Engineer: The target is the Gemmatimonas intracellular proteinase inhibitor BsuPI domain-containing protein, possibly just one domain: MTTIAKLFPLIALGFAACRSATEVSSPLDISLWLSATSAAQPATIDVEVTVVNRDSRVVQTADPRSYACFPPYHVSDAFGRTVELPGRICAAIAFAPIQLAPGARVVIRDRWALDASDRDRGSLPVDAGQYRVRARVFGAEQERVSAPITVTVRR

The starting minibinder is: QKKHPPFYLAVEVKGLLEKQGEVQTATVKYAGETYTVDYYAKKGILTIKVYDEDGELISESKIKISEDDEYVVVRVN

Predicted structure:
């Protein structure tokens, strides 16, 4: 193995380029708005998720407006454990296909009553503490998420 | 001739690998028809089978998943 063996790093660089393309491959911009970031129970926080096609091409994806049992947001507690949202547990759901023109946006509005699913009671208020809320929508190939917003729940 | 419109199907897979191939069944409604979805994961491979109201298999997908995956989205044509 002579001078050709010295080209091993160039092959590895091709691999690195593939990783970079994967990291940049999200044409949808997902944003989260909450009506409050601190609340004493009982309270309900309004949730607004906005999906924008930032690409110059039409994007085909699942329509995010059918989120009855797959909510457009995710809540985790201070230990990173998922807060299971009441009435939002189902094994599967169907979504219409949608095409988003460049710059098109979809807005999904929802609510969180500072509660969690409970096997015996249906729901219970979450413990006081800090929670991370992030938008979560389904793309054609993968989940899309926003940066989290910390919500402080008192009582 | 039976036709269905295409749709995306999201399936929750959290904890599915621990069930070691046990078949899960769900129903979904889309465009006026009810579909049966049978799915299971074995050896890290999720199999999703979709049946129409007449029991005809209209879609079968196999996707590699891991313990970190919470759900998978597939297109049903």
């Amino acid at each position: 193995m002579t001078t050709i063996a010295k080209l091993f790093p160039l092959i590895a660089l091709g691999f690195a380029a593939c990783r970079s393309a994967t990291e940049v491959s999200s044409p949808l911009d997902i944003s989260l708005w909450l009506s409050a970031t601190s609340a004493a129970q009982p309270a309900t926080i309004d949730v607004e998720v906005t999906v924008v096609n930032r690409d110059s091409r039409v994007v085909q994806t699942a329509d995010p407006r059918s989120y009855a049992c797959f909510p457009p947001y995710h809540v985790s507690d201070a230990f990173g454990r998922t807060v299971e949202l009441p009435g939002r547990i189902c094994a599967a759901i169907a979504f219409a296909p949608i095409q988003l023109a460049p710059g098109a946006r979809v807005v999904i509005r929802d609510r969180w009553a500072l509660d969690a699913s409970d096997r015996d009671r249906g729901s219970l208020p979450v413990d006081a503490g800090q929670y991370r809320v992030r938008a979560r929508v389904f793309g054609a190939e993968q989940e899309r998420v926003s940066a989290p917003i910390t919500v402080t729940v008192r009582r | 001739q039976k036709k269905h419109p295409p749709f995306y199907l999201a399936v929750e897979v959290k904890g599915l690998l621990e069930k070691q191939g046990e078949v899960q069944t769900a129903t979904v409604k889309y465009a006026g028809e009810t579909y049966t979805v049978d799915y299971y994961a074995k050896k890290g491979i999720l199999t999703i089978k979709v049946y129409d109201e007449d029991g005809e298999l209209i879609s079968e997908s196999k996707i590699k998943i891991s313990e970190d995956d919470e759900y998978v989205v597939v297109r049903v044509n």

Where do they meet?

Analyst: Binder strand 1 pairs with the target backbone at A91, I93 and F95. Strand 2 lies against target residues 92 to 96, and strand 6 against target R136 and F138. All structures and binding effects here are predictions, not experimental findings.

Engineer: With P6I, Y8K and Y39S, would the binder hold on more firmly?

Analyst: No, far less firmly in the prediction, with no reliable pose. Loop residue P6 and strand 3's Y39 only graze the target, whereas Y8, on strand 1, rests against target T61, A62, P97 and A140. Putting a charge there is the likeliest problem, though it isn't tested alone.

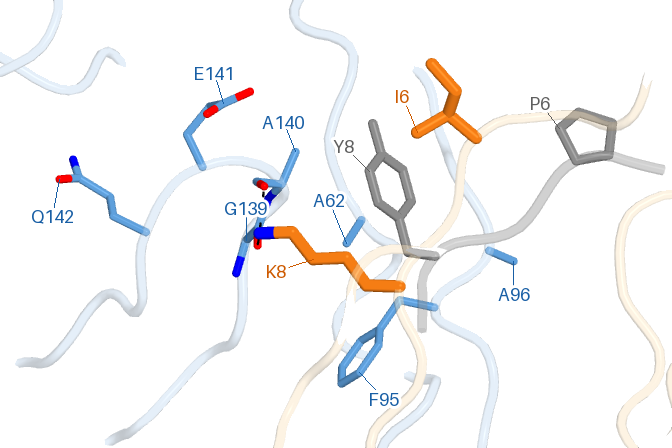
Y8K and P6I near target A62, F95 and A140, with old side chains gray, new ones orange and target residues blue. In every panel, a dashed line is a polar contact in that particular model; the text follows the consensus of the predictions, so the two can differ.

Engineer: Do Y8E and Y71I make it a weaker binder?

Analyst: Yes, predicted binding weakens. E8 hydrogen-bonds to the backbone of target A140 but loses T61. On strand 6, I71 keeps target F138 and trades R136 for F70. Both mutations remove an aromatic ring, and either could be responsible.

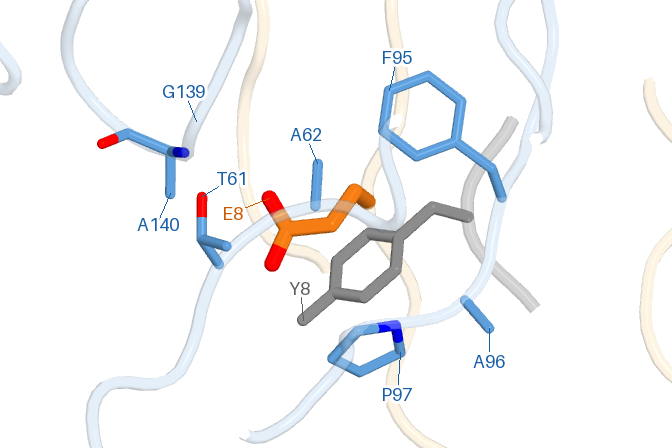
Y8E beside target A62, F95, P97 and A140.

Engineer: Say whether Y30R hurts or helps.

Analyst: Neither, as modelled. This strand 2 tyrosine touches target A94 and A96, while arginine keeps only A96. The ring seems dispensable, and the starting sequence remains the working design.

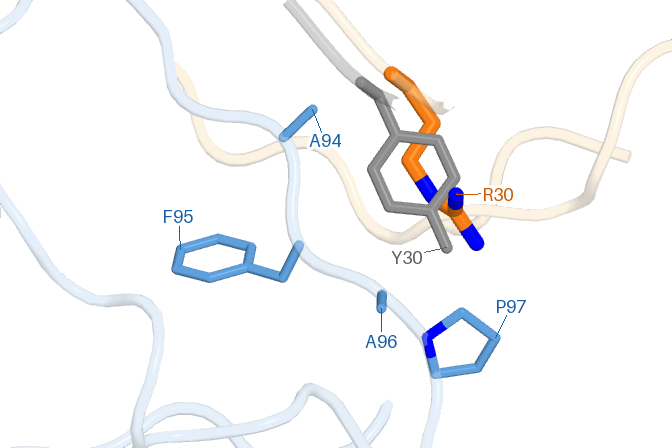
Y30R beside target A94 and A96.

Engineer: True or false: with E12R, it no longer binds as well.

Analyst: False; it is predicted to bind better. E12, on strand 1, offers only a backbone hydrogen bond to target A91. Arginine keeps that, forms a salt bridge with target E84 and lies against I89 and A91. Its long stem and positive tip appear to suit a hydrophobic patch beside an acid. E12R joins the working design.

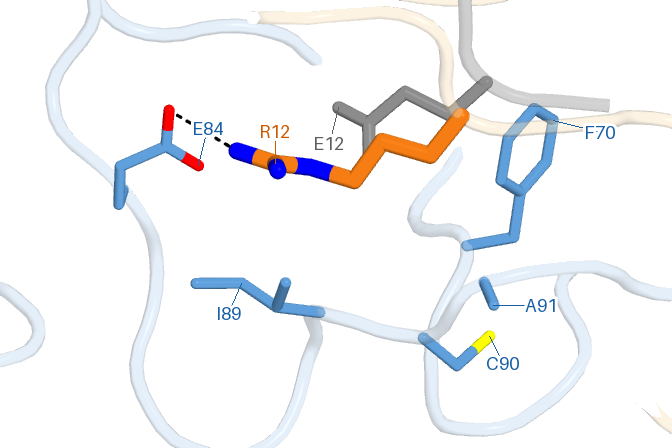
E12R with target E84, I89 and A91.

Engineer: Suppose K14D and Y30D are introduced. What happens?

Analyst: Probably little change. Loop residue K14 loses its salt bridge to target E84, leaving two acids close together, and D30 only brushes target A94 to A96. Neither original side chain looks essential, but the working design stays.

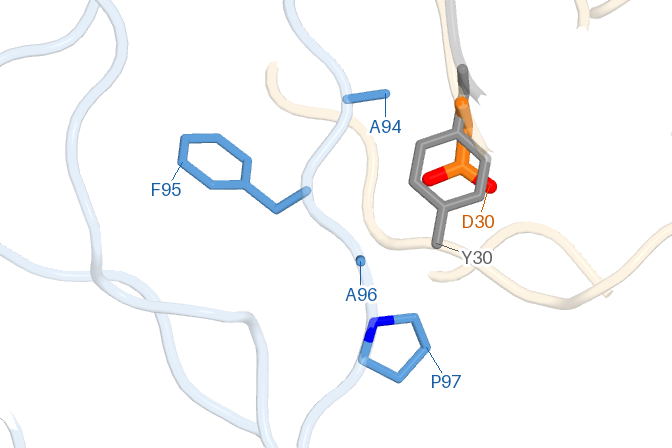
Y30D beside target A94, F95 and A96.

Engineer: Would V11I with K14E give a firmer hold?

Analyst: No, the predicted hold is about the same. Strand 1's residue 11 barely reaches the target in either form. E14 again puts a like charge near target E84, which may be tolerable because binder R12 also pairs with that acid.

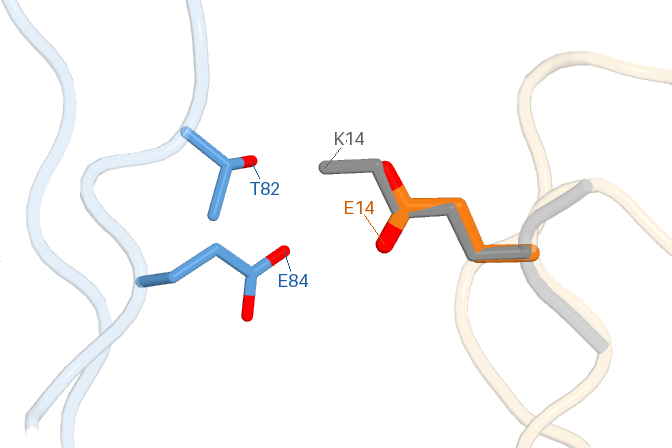
K14E near target T82 and E84.

Engineer: Do L9F and A10R, both on strand 1, weaken binding?

Analyst: Yes, in the model. Residue 9 stays marginal. R10 retains alanine's contacts with target F70, F95 and I93 and adds a hydrogen bond to the F70 backbone. The contacts don't explain the decline, though a large, charged residue may sit poorly among those rings.

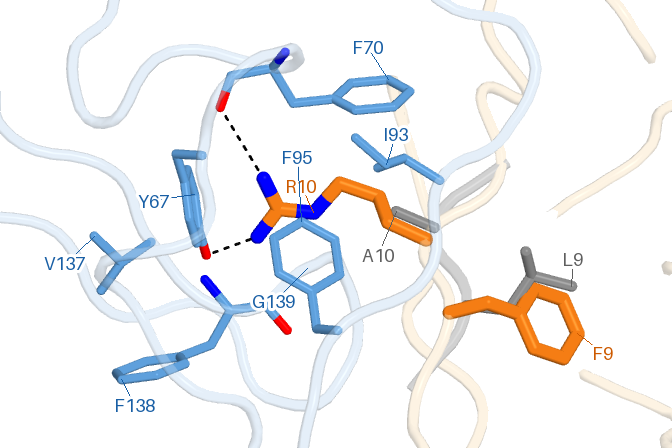
A10R and L9F near target F70, I93 and F95.

Engineer: Do Y8L and A26S help or hurt?

Analyst: They hurt predicted binding. Strand 2's residue 26 skims target A91 and A92 either way. L8 holds target F95 and P97 but loses T61, A62 and A140, suggesting that a hydrophobic side chain also needs a ring's reach here.

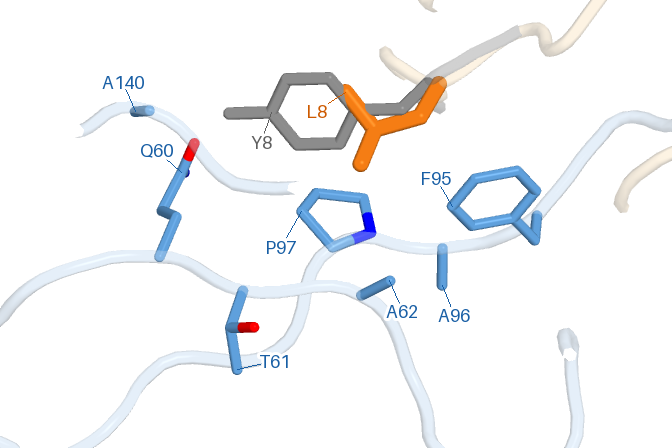
Y8L with target T61, A62, F95 and P97.

Engineer: True or false: Y8M, R12L and E70H leave it binding less well.

Analyst: True, much less well by prediction. M8 loses target T61 and A140, L12 loses E84 and I89, and H70, in a binder loop, gives up the salt bridge to target R136. Lost packing and two lost charge pairs may all contribute.

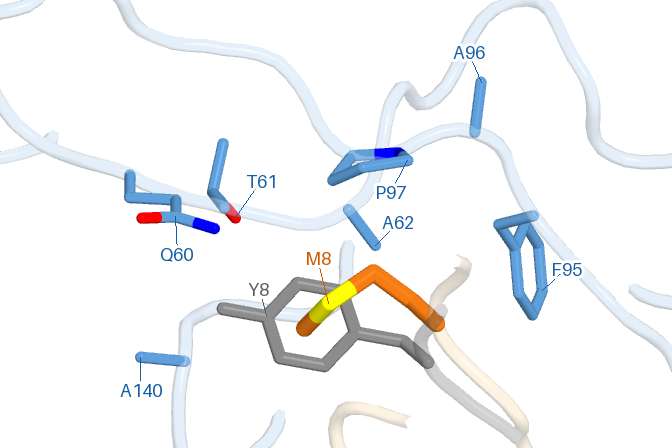
Y8M with target T61, A62, F95 and P97.

Engineer: Suppose strand 1 takes F7L, L9Y and R12Q.

Analyst: Binding would probably weaken sharply. L7 still touches target A94, and Y9 now does too. Q12 keeps target A91 but loses E84 and I89. A neutral amide cannot form arginine's salt bridge, making it the main suspect among the three.

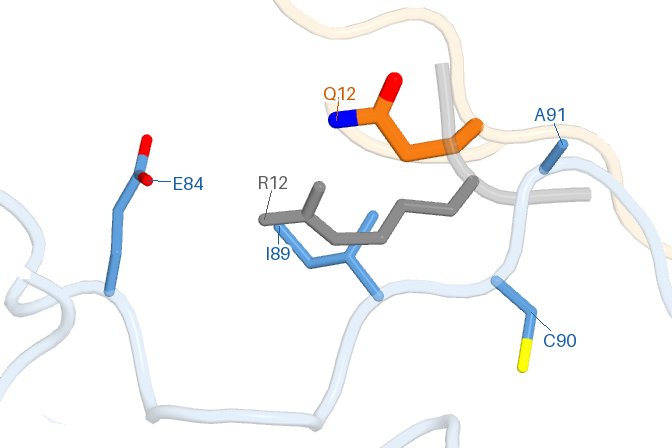
R12Q with target E84, I89 and A91.

Engineer: With G15D and R75F, would it hold on more firmly?

Analyst: Yes, the model gives a firmer hold, and both enter the working design. Loop residue 15 makes no lasting contact before or after. On strand 6, R75 grazes target Q60, and F75 grazes Q60 and P97. Binder Y8 gains a hydrogen bond to Q60, so the benefit may be indirect, and neither mutation can be credited alone.

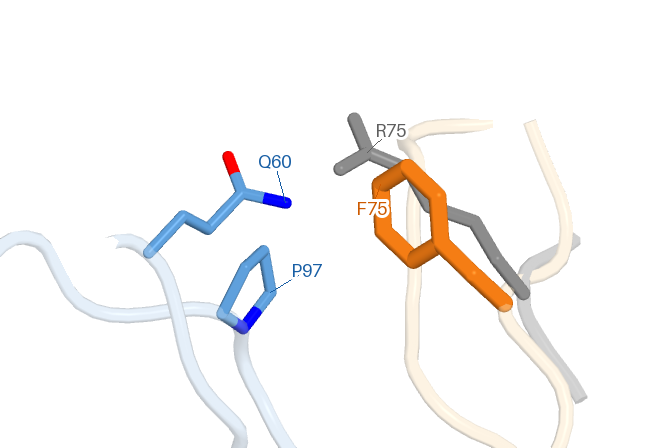
R75F near target Q60 and P97.

Engineer: Do A10Q and Y71L make it weaker?

Analyst: Yes, much weaker as computed, and the binder docks differently. Q10 leaves target F70, F95 and I93 for G139 and Q142, while L71 takes up backbone pairing with F95. Enlarging residue 10 may disrupt the original strand pairing, although Y71L could contribute.

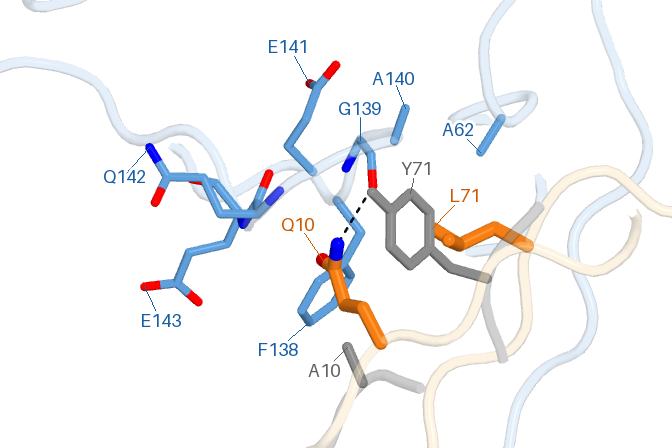
Y71L and A10Q near target A62, F138, G139 and Q142, with the old binder laid onto the new pose.

Engineer: Say whether G21S, D68N and Y71Q hurt or help.

Analyst: They help predicted binding, so the working design takes all three. Loop residues 21 and 68 have no steady target contact in either form. Q71 keeps tyrosine's packing on target F70 and F138 and adds hydrogen bonds to R136 and E143. An amide can both accept and donate, plausibly suiting these opposite charges, though Y71Q isn't tested alone.

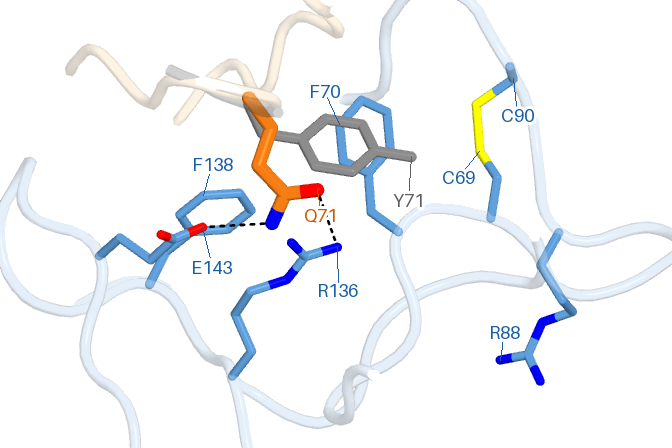
Y71Q with target F70, R136, F138 and E143.

Engineer: True or false: with V74F, binding falls off.

Analyst: False; it is expected to bind about as well. This strand 6 position only skims target E141 with either side chain, so the extra bulk apparently finds little to grip. V74 stays.

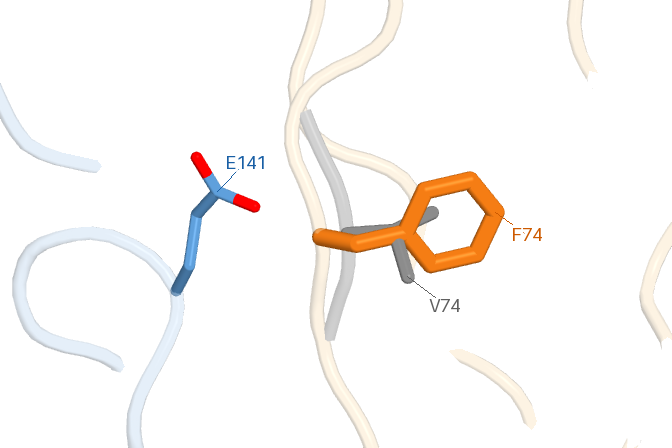
V74F near target E141.

Engineer: Suppose R12M goes in by itself.

Analyst: Expect much weaker binding. Methionine keeps target F70 and the backbone bond to A91, but loses the E84 salt bridge and packing on I89 and A91. Binder Q71 also loses its hydrogen bond to target R136. This isolates arginine's value: a long, uncharged chain apparently cannot replace it.

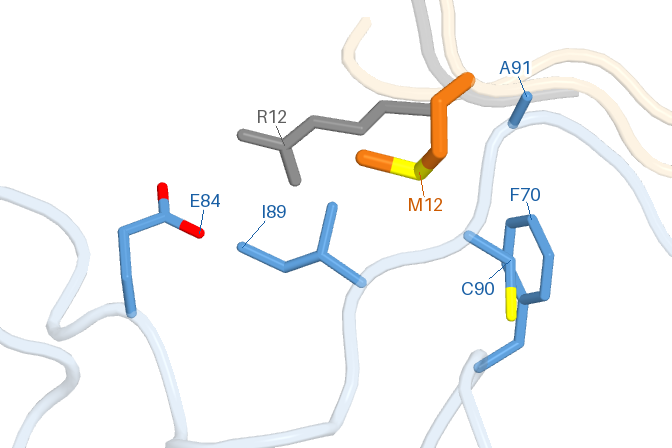
R12M with target F70, E84, I89 and A91.

Engineer: Would F7V with Q71F give a firmer hold?

Analyst: No, a far weaker one is predicted, without a dependable pose. Valine shrinks the side chain lying on target A94, and phenylalanine cannot make Q71's hydrogen bonds to target R136 and E143. Either might matter, but there are no new contacts to judge from.

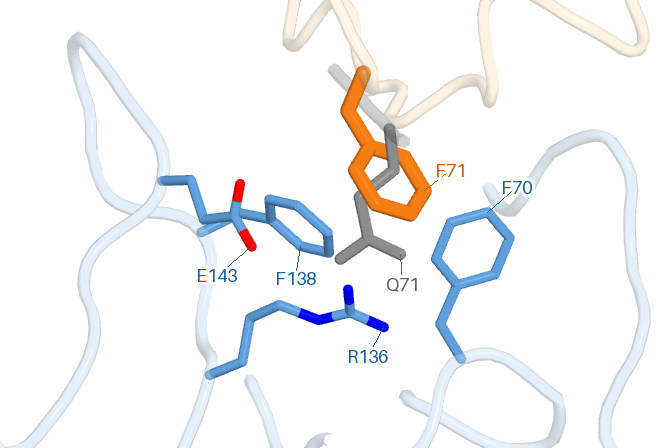
Q71F near target F70, R136, F138 and E143.

Engineer: Does E70R make the binder weaker?

Analyst: Yes, it is modelled as weaker. Arginine keeps the hydrogen bond to target T82 but switches its salt bridge from R136 to E84, and binder K14 loses its own bridge there. With binder R12 already serving E84, an acid facing target R136 seems more useful.

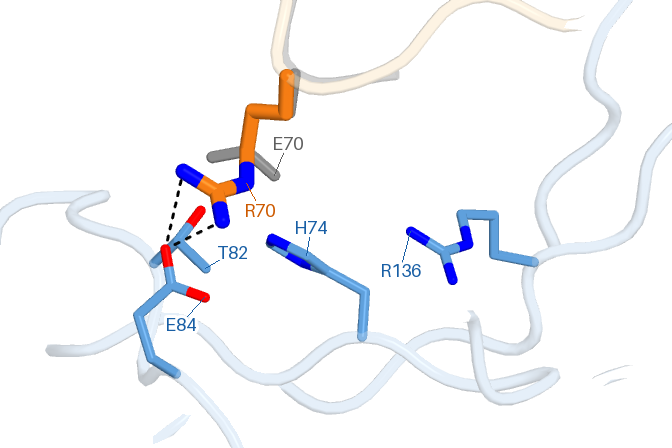
E70R with target T82, E84 and R136.

Engineer: Do R12P and Q71H help or hurt?

Analyst: They hurt badly in the prediction. Proline has no backbone NH to donate, and residue 12 loses its hydrogen bond to target A91, along with F70, E84 and I89. H71 still bonds to target E143 but not R136. Broken strand pairing probably compounds the loss of arginine.

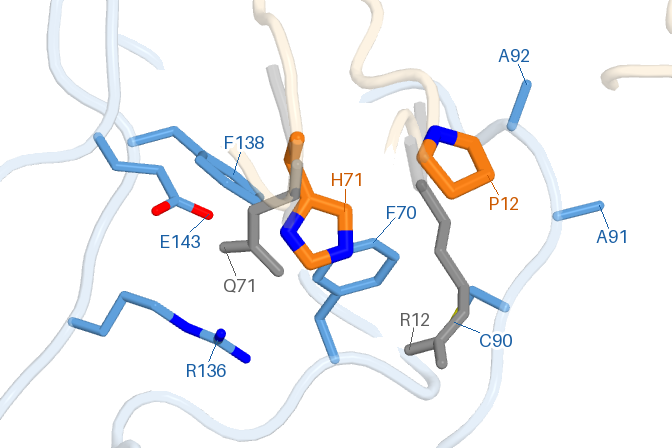
Q71H and R12P with target F70, A91, R136 and E143.

Engineer: True or false: with Y8F, it no longer binds as well.

Analyst: False; predicted binding is about level. Phenylalanine loses the hydrogen bond to target Q60 and packing on A140 and E141, but lies against Q60, T61, A62 and P97. The ring seems to matter more than the hydroxyl. Y8 stays.

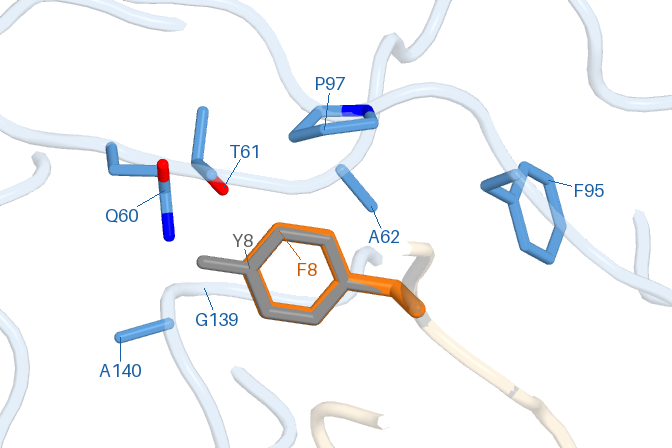
Y8F with target Q60, T61, A62 and P97, with the old binder laid onto the new pose.

Engineer: Which design comes out best overall?

Analyst: The one carrying E12R, G15D, G21S, D68N, Y71Q and R75F. It is predicted to bind far better than the start, with a confidently modelled interface: QKKHPPFYLAVRVKDLLEKQSEVQTATVKYAGETYTVDYYAKKGILTIKVYDEDGELISESKIKISENDEQVVVFVN

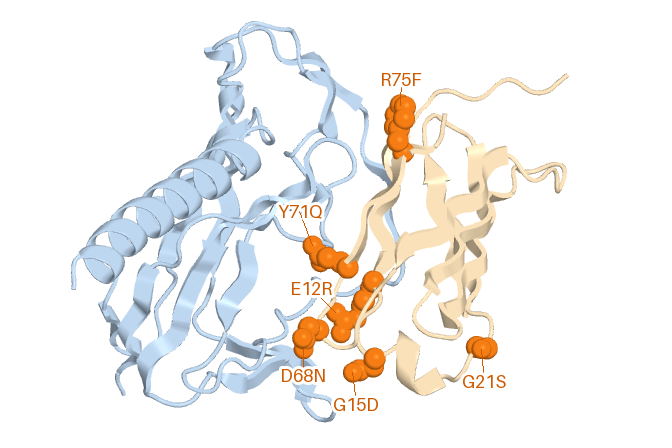
The final complex, with the target pale blue, the binder pale orange and side chains that differ from the start as orange spheres.

Engineer: So what does this target want from a binder?

Analyst: The predictions favor a strand whose residues 8, 10 and 12 pair with the backbone of target F95, I93 and A91. Position 8 suits an aromatic ring against target T61, A62 and P97, and position 10 a small alanine among target F70, F95 and F138. Position 12 has the clearest preference: arginine, reaching target E84 while packing on I89.

They also favor glutamate at binder 70, facing target R136, and probably glutamine at 71, bonding to R136 and E143. Binder F7 and V28 supply hydrophobic packing around target A94, and V73 on F138, while positions 11, 14, 30 and 74 tolerate the changes tried. The things to avoid are an uncharged residue at 12 and a positive one at 70, and, on evidence from combined mutations, a nonaromatic residue at 8 or a bulky polar one at 10.